Mutating a nanobody against a HigA2-like helix-turn-helix protein

The target, a HigA2-like helix-turn-helix domain-containing protein: MSNQNVFEFVTDDPIRFNMLALKSKLVMVLVNLIRNKEWSQAEAARQLKVSQPRMSNLFKGQLDKFSIDTLLEMILGVGYKLDMDFDPSNGREPLELTLKKAVL

The starting binder, a 120-residue nanobody: QLQLVESGGGLVQAGGSMRLSCAASGTIIGYVMGWHRQAPGKQRELVARIFANLIKYDDSVKGRFTISRDNTKNTVYLQMNSLKVEDTAVYYCAAGSVSGYLRGGAFDYWGQGTQVTVSS

This is the structural model for those sequences.
Amino acid sequence: MSNQNVFEFVTDDPIRFNMLALKSKLVMVLVNLIRNKEWSQAEAARQLKVSQPRMSNLFKGQLDKFSIDTLLEMILGVGYKLDMDFDPSNGREPLELTLKKAVL
Amino acid sequence: QLQLVESGGGLVQAGGSMRLSCAASGTIIGYVMGWHRQAPGKQRELVARIFANLIKYDDSVKGRFTISRDNTKNTVYLQMNSLKVEDTAVYYCAAGSVSGYLRGGAFDYWGQGTQVTVSS
């Protein structure tokens, strides 16, 4: 059994690791939405009103170059939102996130 | 299912350099990627890990090896410099999804390995 050593990353900087993990998922969502629009990176940059180098950094997964706020704004810019449904009576999974078309 | 294929191994003289590549069948953005090695008769050991800008090396390779990734090519690299005979091993690329990794995490996907032999 190889040593996966999750605790070494988490022990060193667990908050930063968890933030990067969340960012990685948001980037994957955003890139998939852009690809589903069949936009080139240049067209996506134009549509989202960002520079082409910034769009390239998104597709390269340069997570430290993006805030979570920015990623959520870009997802909205493509026409989608993360919809949160919180049910505190659900002791197992009280929070559900779904991707929905945004009414903008 | 993510598939990993290592390449770049071979024979090299001590003091030399070698670069290993690991090609993934899909996006690696959401994965912790790692290089492991196993010498004959020894347990497999972690050499290096990378997730985003977070990198960690085994003490035995610090300053000599560099892990990097190119997410647009779904590829992870291990640049090995100042190679020693004791670096001789089969090198394996491994990946664990961030979610599985956080849950006490194993590397879930493994390549078949590439042989690195360092001669004196």
């Amino acid at each position: 059994m190889s040593n996966q050593n999750v605790f070494e990353f988490v022990t060193d900087d667990p908050i930063r690791f968890n933030m990067l993990a969340l960012k990685s998922k948001l980037v994957m969502v955003l890139v998939n939405l852009i690809r589903n629009k069949e936009w080139s990176q240049a067209e996506a940059a134009r549509q989202l009103k960002v520079s082409q180098p910034r769009m390239s950094n998104l597709f390269k997964g340069q997570l430290d170059k993006f805030s979570i706020d920015t990623l959520l704004e870009m997802i909205l810019g493509v026409g989608y939102k993360l919809d949160m449904d919180f049910d505190p009576s659900n002791g197992r999974e009280p929070l559900e996130l779904t991707l929905k078309k945004a009414v903008l | 299912q993510l598939q990993l294929v290592e390449s770049g191994g071979g024979l090299v003289q001590a003091g030399g350099s070698m670069r290993l590549s690991c090609a993934a069948s899909g996006t690696i953005i959401g994965y912790v990627m790692g290089w492991h090695r196993q010498a004959p008769g020894k347990q497999r050991e972690l050499v290096a890990r990378i997730f985003a800008n977070l990198i960690k090396y085994d003490d035995s390779v610090k300053g000599r090896f560099t892990i990097s990734r190119d997410n647009t090519k779904n590829t992870v690299y291990l640049q090995m410099n100042s190679l020693k005979v004791e670096d001789t091993a089969v090198y394996y690329c491994a990946a664990g999804s961030v979610s599985g990794y956080l849950r006490g995490g194993a590397f879930d996907y493994w390549g078949q390995g590439t042989q690195v032999t360092v001669s004196s």

The site was a largely helical surface, with a hydrophobic patch formed by target Phe9, Phe17, Leu20 and Ala21. Binder Phe51 and Leu54 in CDR2 covered this patch together with Val98, Tyr101 and Leu102 in CDR3, while CDR1 lay against target Ser24 and Met28. Charged target residues, including Glu8, Arg16, Lys25 and Asp64, surrounded it. Numbering runs sequentially along each chain and follows no antibody scheme.

All structures and outcomes here are computed predictions, untested by experiment. Each trial was compared with its parent, the best design up to that point.

In trial 1, Asn53Asp in CDR2 was predicted to be harmless but no improvement, and it was not kept. The asparagine had hydrogen-bonded to target Asp64. The aspartate formed a salt bridge with target Arg16 but also put a negative charge near Asp64, so attraction and repulsion may have cancelled.

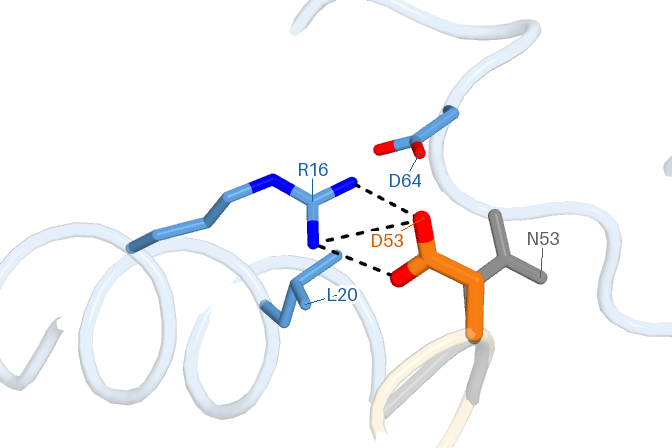
Asn53Asp, with the old side chain in gray, the new one in orange, and target Arg16, Leu20 and Asp64 in blue. Throughout, dashed lines are the polar contacts of just the one model drawn; the text goes by what most predictions agree on, which may be fewer bonds.

Trial 2, Gly30Thr in CDR1, ranked better and became the parent. Glycine had only grazed target Ser24 and Met28, whereas threonine packed against both and against Lys25. A small side chain probably filled unused space along this helix, outweighing the loss of binder Arg49's salt bridge to target Glu8 and binder Leu54's contact with target Phe9.

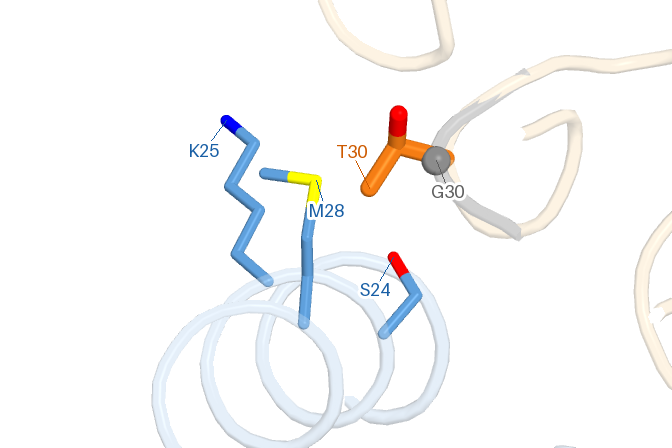
Gly30Thr beside target Ser24, Lys25 and Met28.

Trial 3, Val32Phe/Phe51Thr/Val98Ile, gave a far poorer predicted binder and was discarded. All three original residues had touched target Phe17, and binder Phe51 had also covered target Leu20, Ala21 and Ser24. The mutant could not be placed reliably on the target. Removing a central ring while enlarging its neighbors may have spoiled the fit, but no single mutation could be blamed.

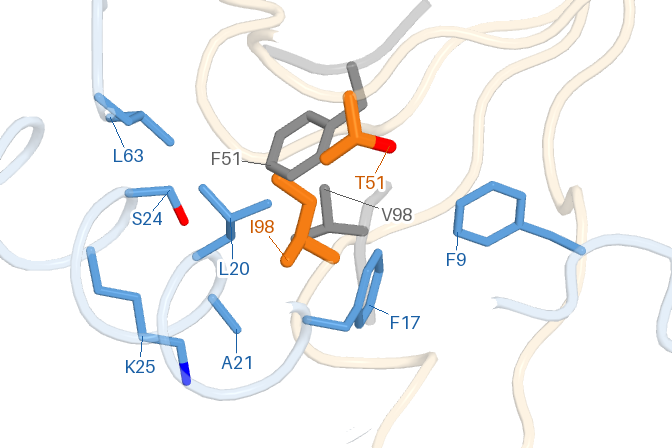
Phe51Thr and Val98Ile with target Phe9, Phe17, Leu20, Ala21, Ser24, Lys25 and Leu63.

In trial 4, Leu102Val in CDR3 ranked about level with the parent, which stayed in place. Leucine had rested on target Phe17 and Asn18, while the shorter valine merely brushed target Phe7. Binder Arg49 picked up a contact with target Val10. Either this compensated or the leucine's packing had contributed little.

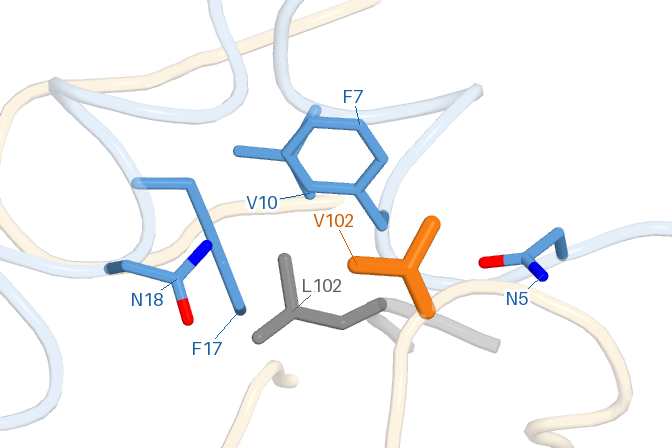
Leu102Val near target Phe7, Phe17 and Asn18.

Trial 5, Arg49Val/Asn53Asp/Gly96Val, was predicted to bind better, and all three mutations were carried forward. In CDR2, Arg49 had held no stable contact in the parent, and valine now packed against target Phe9. Binder residue 53 traded hydrogen bonds to target Arg16 and Asp64 for a salt bridge to the former and a like charge near the latter. Residue 96 in CDR3 made no lasting contact before or after. Since Asn53Asp alone had been neutral earlier, the valines were plausible sources of the gain, though neither was tested separately.

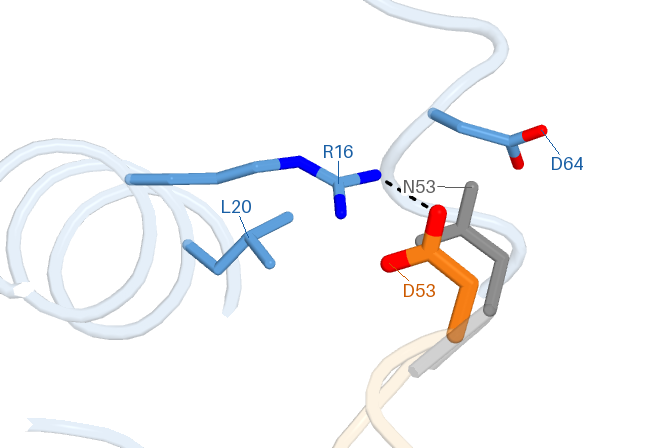
Asn53Asp with target Arg16, Leu20 and Asp64.

In trial 6, Phe51Tyr was predicted to be harmful and was rejected. The ring still lay on target Phe17, Leu20 and Ala21, and the new hydroxyl hydrogen-bonded to target Ser24 and the backbone of Leu20 and Ala21. Burying a polar group costs it its interactions with water, and in this hydrophobic spot the new bonds may not have repaid that cost.

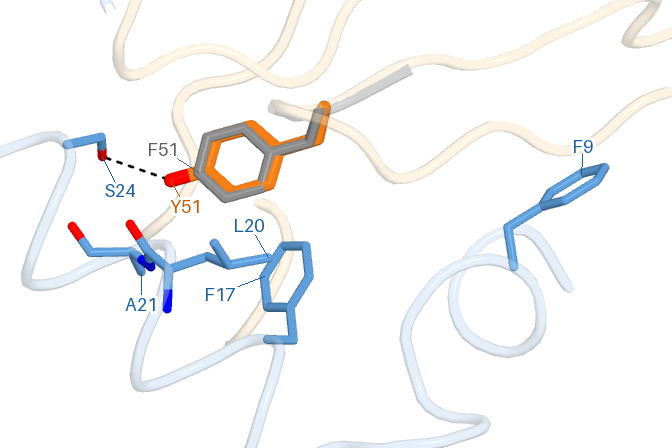
Phe51Tyr among target Phe17, Leu20, Ala21 and Ser24.

Trial 7, Lys56Ile/Val98Leu/Leu102Phe, ranked worse, leaving the parent unchanged. In CDR2, Ile56 kept the lysine's packing on target Phe9 but lost its salt bridge to target Asp12. Binder Leu98 extended its reach to target Lys25, while Phe102 gave up the leucine's contact with target Phe17. Binder Val32 and Ala52 also came away from target Phe17 and Leu63, respectively. These losses together may explain why a more hydrophobic surface did not help.

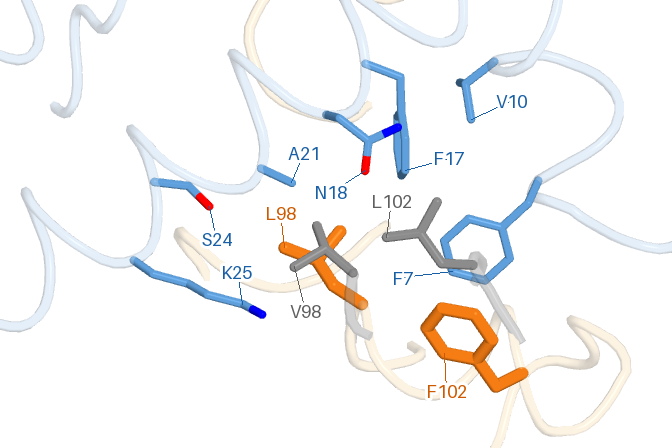
Val98Leu and Leu102Phe near target Phe17, Asn18, Ala21 and Lys25.

In trial 8, Thr30Glu was predicted to bind worse and was dropped. Glutamate formed a salt bridge with target Lys25 and still touched Met28, but it lacked the threonine's packing on target Ser24 and Lys25. A close fit against the helix seemed to be worth more here than a charge pair between flexible side chains.

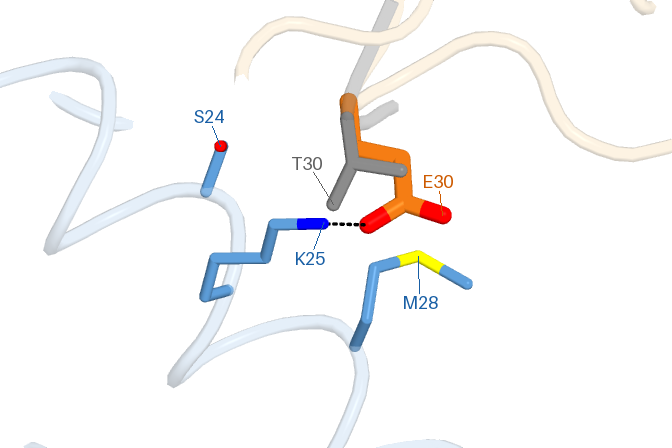
Thr30Glu beside target Ser24, Lys25 and Met28.

Trial 9, Thr30Gln/Phe51Ile/Leu54Ala, ranked far worse and was discarded. In the parent, these binder residues had together covered target Phe9 and the helical face from Phe17 to Met28. No dependable binding arrangement emerged for the mutant, so its contacts could not be read. Shrinking two central hydrophobic side chains was a plausible cause, although the glutamine may have contributed.

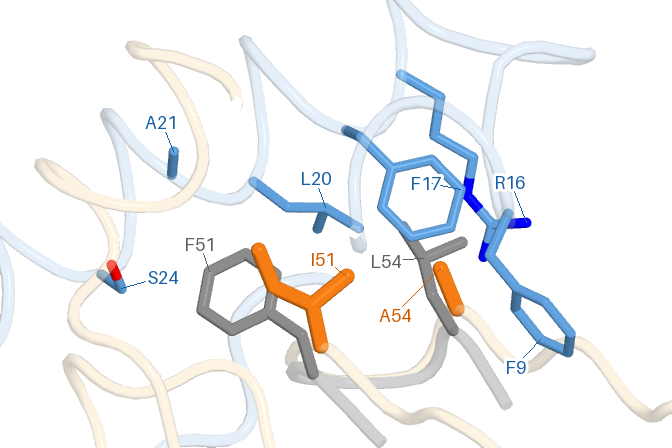
Phe51Ile and Leu54Ala with target Phe9, Phe17, Leu20, Ala21 and Ser24.

In trial 10, Ile50Ala/Tyr101Leu/Gly104Pro was predicted to be harmless, without displacing the parent. Binder residues 50 and 104 had hardly met the target to begin with. Leu101 retained the tyrosine's contacts with target Val10 and Phe17, but lost those with Val6 and Phe7, including a hydrogen bond to the Val6 backbone. This part of CDR3 appeared fairly tolerant of change.

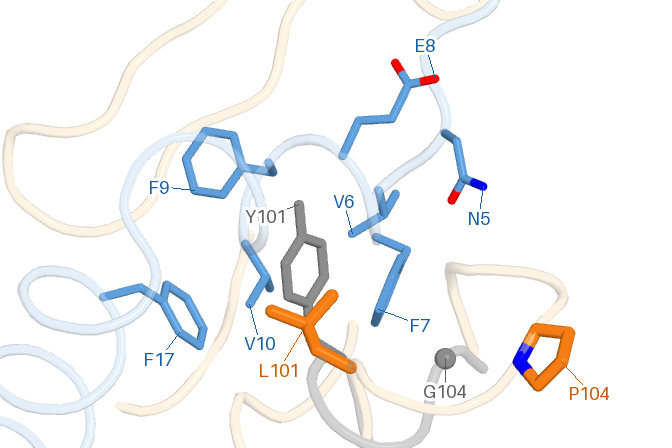
Tyr101Leu and Gly104Pro near target Val6, Phe7, Val10 and Phe17.

Trial 11, Thr30Gly/Val49Arg/Leu102Val, produced a poorer predicted binder and was not kept. Binder Arg49 packed on target Phe9 and Val10 and hydrogen-bonded to the Phe9 backbone. However, Gly30 only skimmed the helix that threonine had fitted, Val102 fell short of target Phe17, and binder Ser99 lost its hydrogen bond to target Lys25. The earlier single mutations made the missing threonine a likelier cause than Leu102Val, while the arginine's share remained unknown.

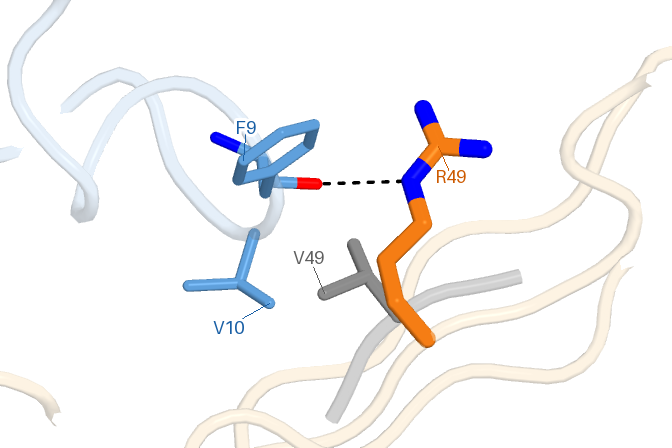
Val49Arg beside target Phe9 and Val10.

In trial 12, Ser99Asp in CDR3 left the ranking essentially unchanged, and the serine was retained. Its hydrogen bond to target Lys25 became a salt bridge in the mutant. Water competes strongly for surface charges, which may be why the charged partner offered no clear advantage over the neutral one.

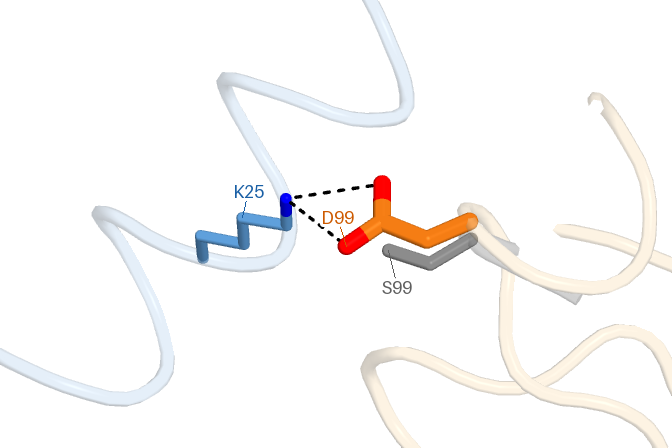
Ser99Asp beside target Lys25.

Trial 13, Thr30Gly/Ala52Gly/Phe107Trp, was predicted to be very harmful and was rejected. Packing at binder position 30 again faded, and removing the methyl group of Ala52 in CDR2 ended its contacts with target Leu20 and Leu63. In CDR3, Trp107 touched target Val6 as phenylalanine had. The glycines may have left gaps and loosened their loops, though a cost from the bulkier tryptophan could not be excluded.

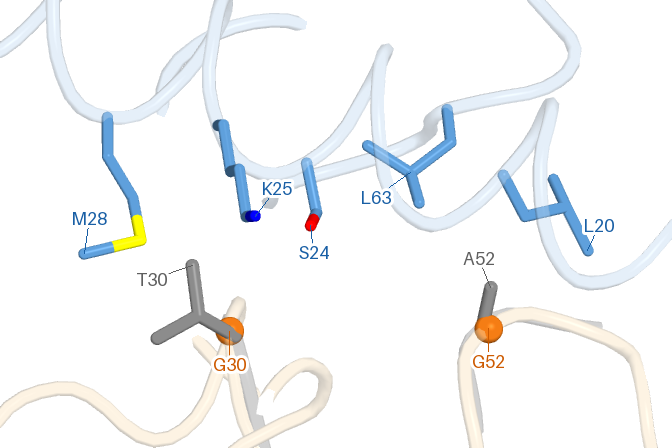
Thr30Gly and Ala52Gly with target Leu20, Ser24, Lys25, Met28 and Leu63.

In trial 14, Leu54Gly ranked worse, so the leucine stayed. It had spanned target Phe9 and Leu20, whereas glycine made no persistent contact. A new contact between binder Lys56 and target Val10 evidently did not compensate. As a single mutation, this gave direct support for a hydrophobic side chain at position 54.

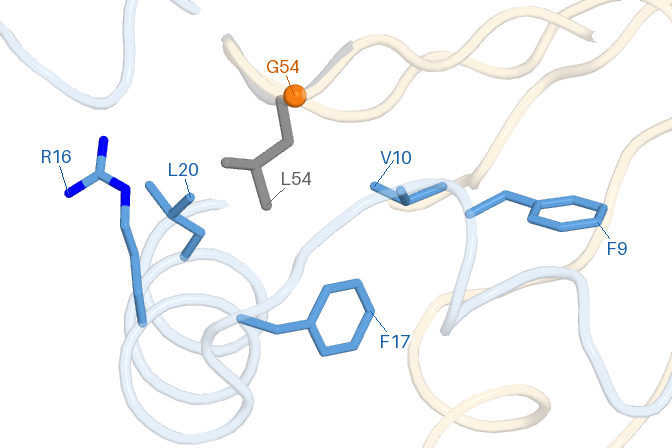
Leu54Gly near target Phe9, Val10, Phe17 and Leu20.

Trial 15, Ala52Gly/Leu54Gly/Leu102Thr, was predicted to bind worse and was set aside. The glycines kept only glancing contacts, with target Leu63 and Val10 respectively, and neither reached target Leu20. Binder Thr102 lost the contact with target Phe17. Binder Phe51 gained packing on target Leu63, but the thinner coverage of the hydrophobic patch probably mattered more.

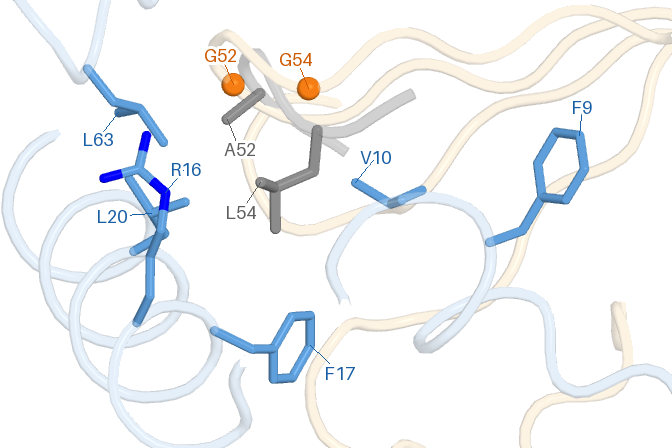
Leu54Gly and Ala52Gly with target Phe9, Val10, Leu20 and Leu63.

In trial 16, Val49Asn was predicted to be helpful and was kept. Asparagine preserved the packing on target Phe9 and added a hydrogen bond to its backbone. The binder also shifted: its Ile29 moved from target Ser24 to Val27 and Gly61, its Val32 gained target Phe9, and its Tyr101 left target Phe7 and Phe17. Arginine had also bonded to that backbone within the poorer design of trial 11, so the benefit may have depended on a compact side chain and the new seating as well as on the bond.

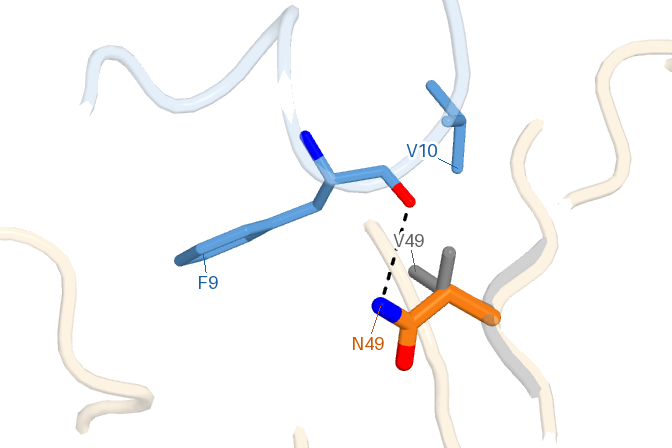
Val49Asn beside target Phe9 and Val10.

This design was the best overall. It carried Gly30Thr/Arg49Asn/Asn53Asp/Gly96Val, ranked far better than the start, and had a confidently predicted interface.

The final binder: QLQLVESGGGLVQAGGSMRLSCAASGTIITYVMGWHRQAPGKQRELVANIFADLIKYDDSVKGRFTISRDNTKNTVYLQMNSLKVEDTAVYYCAAVSVSGYLRGGAFDYWGQGTQVTVSS

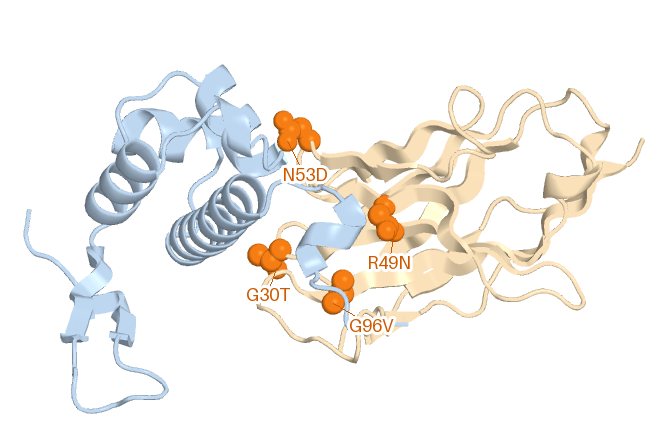
The final complex, with the target in pale blue, the binder in pale orange, and side chains that differ from the start as orange spheres.

Taken together, the predictions favored close hydrophobic coverage of target Phe9, Val10, Phe17, Leu20 and Ala21. Binder Phe51 and Leu54 had the clearest support, since a single mutation at either ranked worse. Val32, Ala52 and Val98 completed this binder surface, although they were changed only in combinations. Beside it, compact polar side chains were preferred: threonine at binder position 30, fitted against target Ser24, Lys25 and Met28, and asparagine at 49, reaching the backbone of target Phe9. Binder positions 53, 99, 101 and 102 each tolerated at least one alternative.

The predictions argued against adding a hydroxyl to binder Phe51 or, less certainly, removing its ring, and against cutting packed side chains back to glycine. New salt bridges to target Arg16 or Lys25 brought no gain on their own, and the one that displaced close packing at binder position 30 was predicted to weaken binding.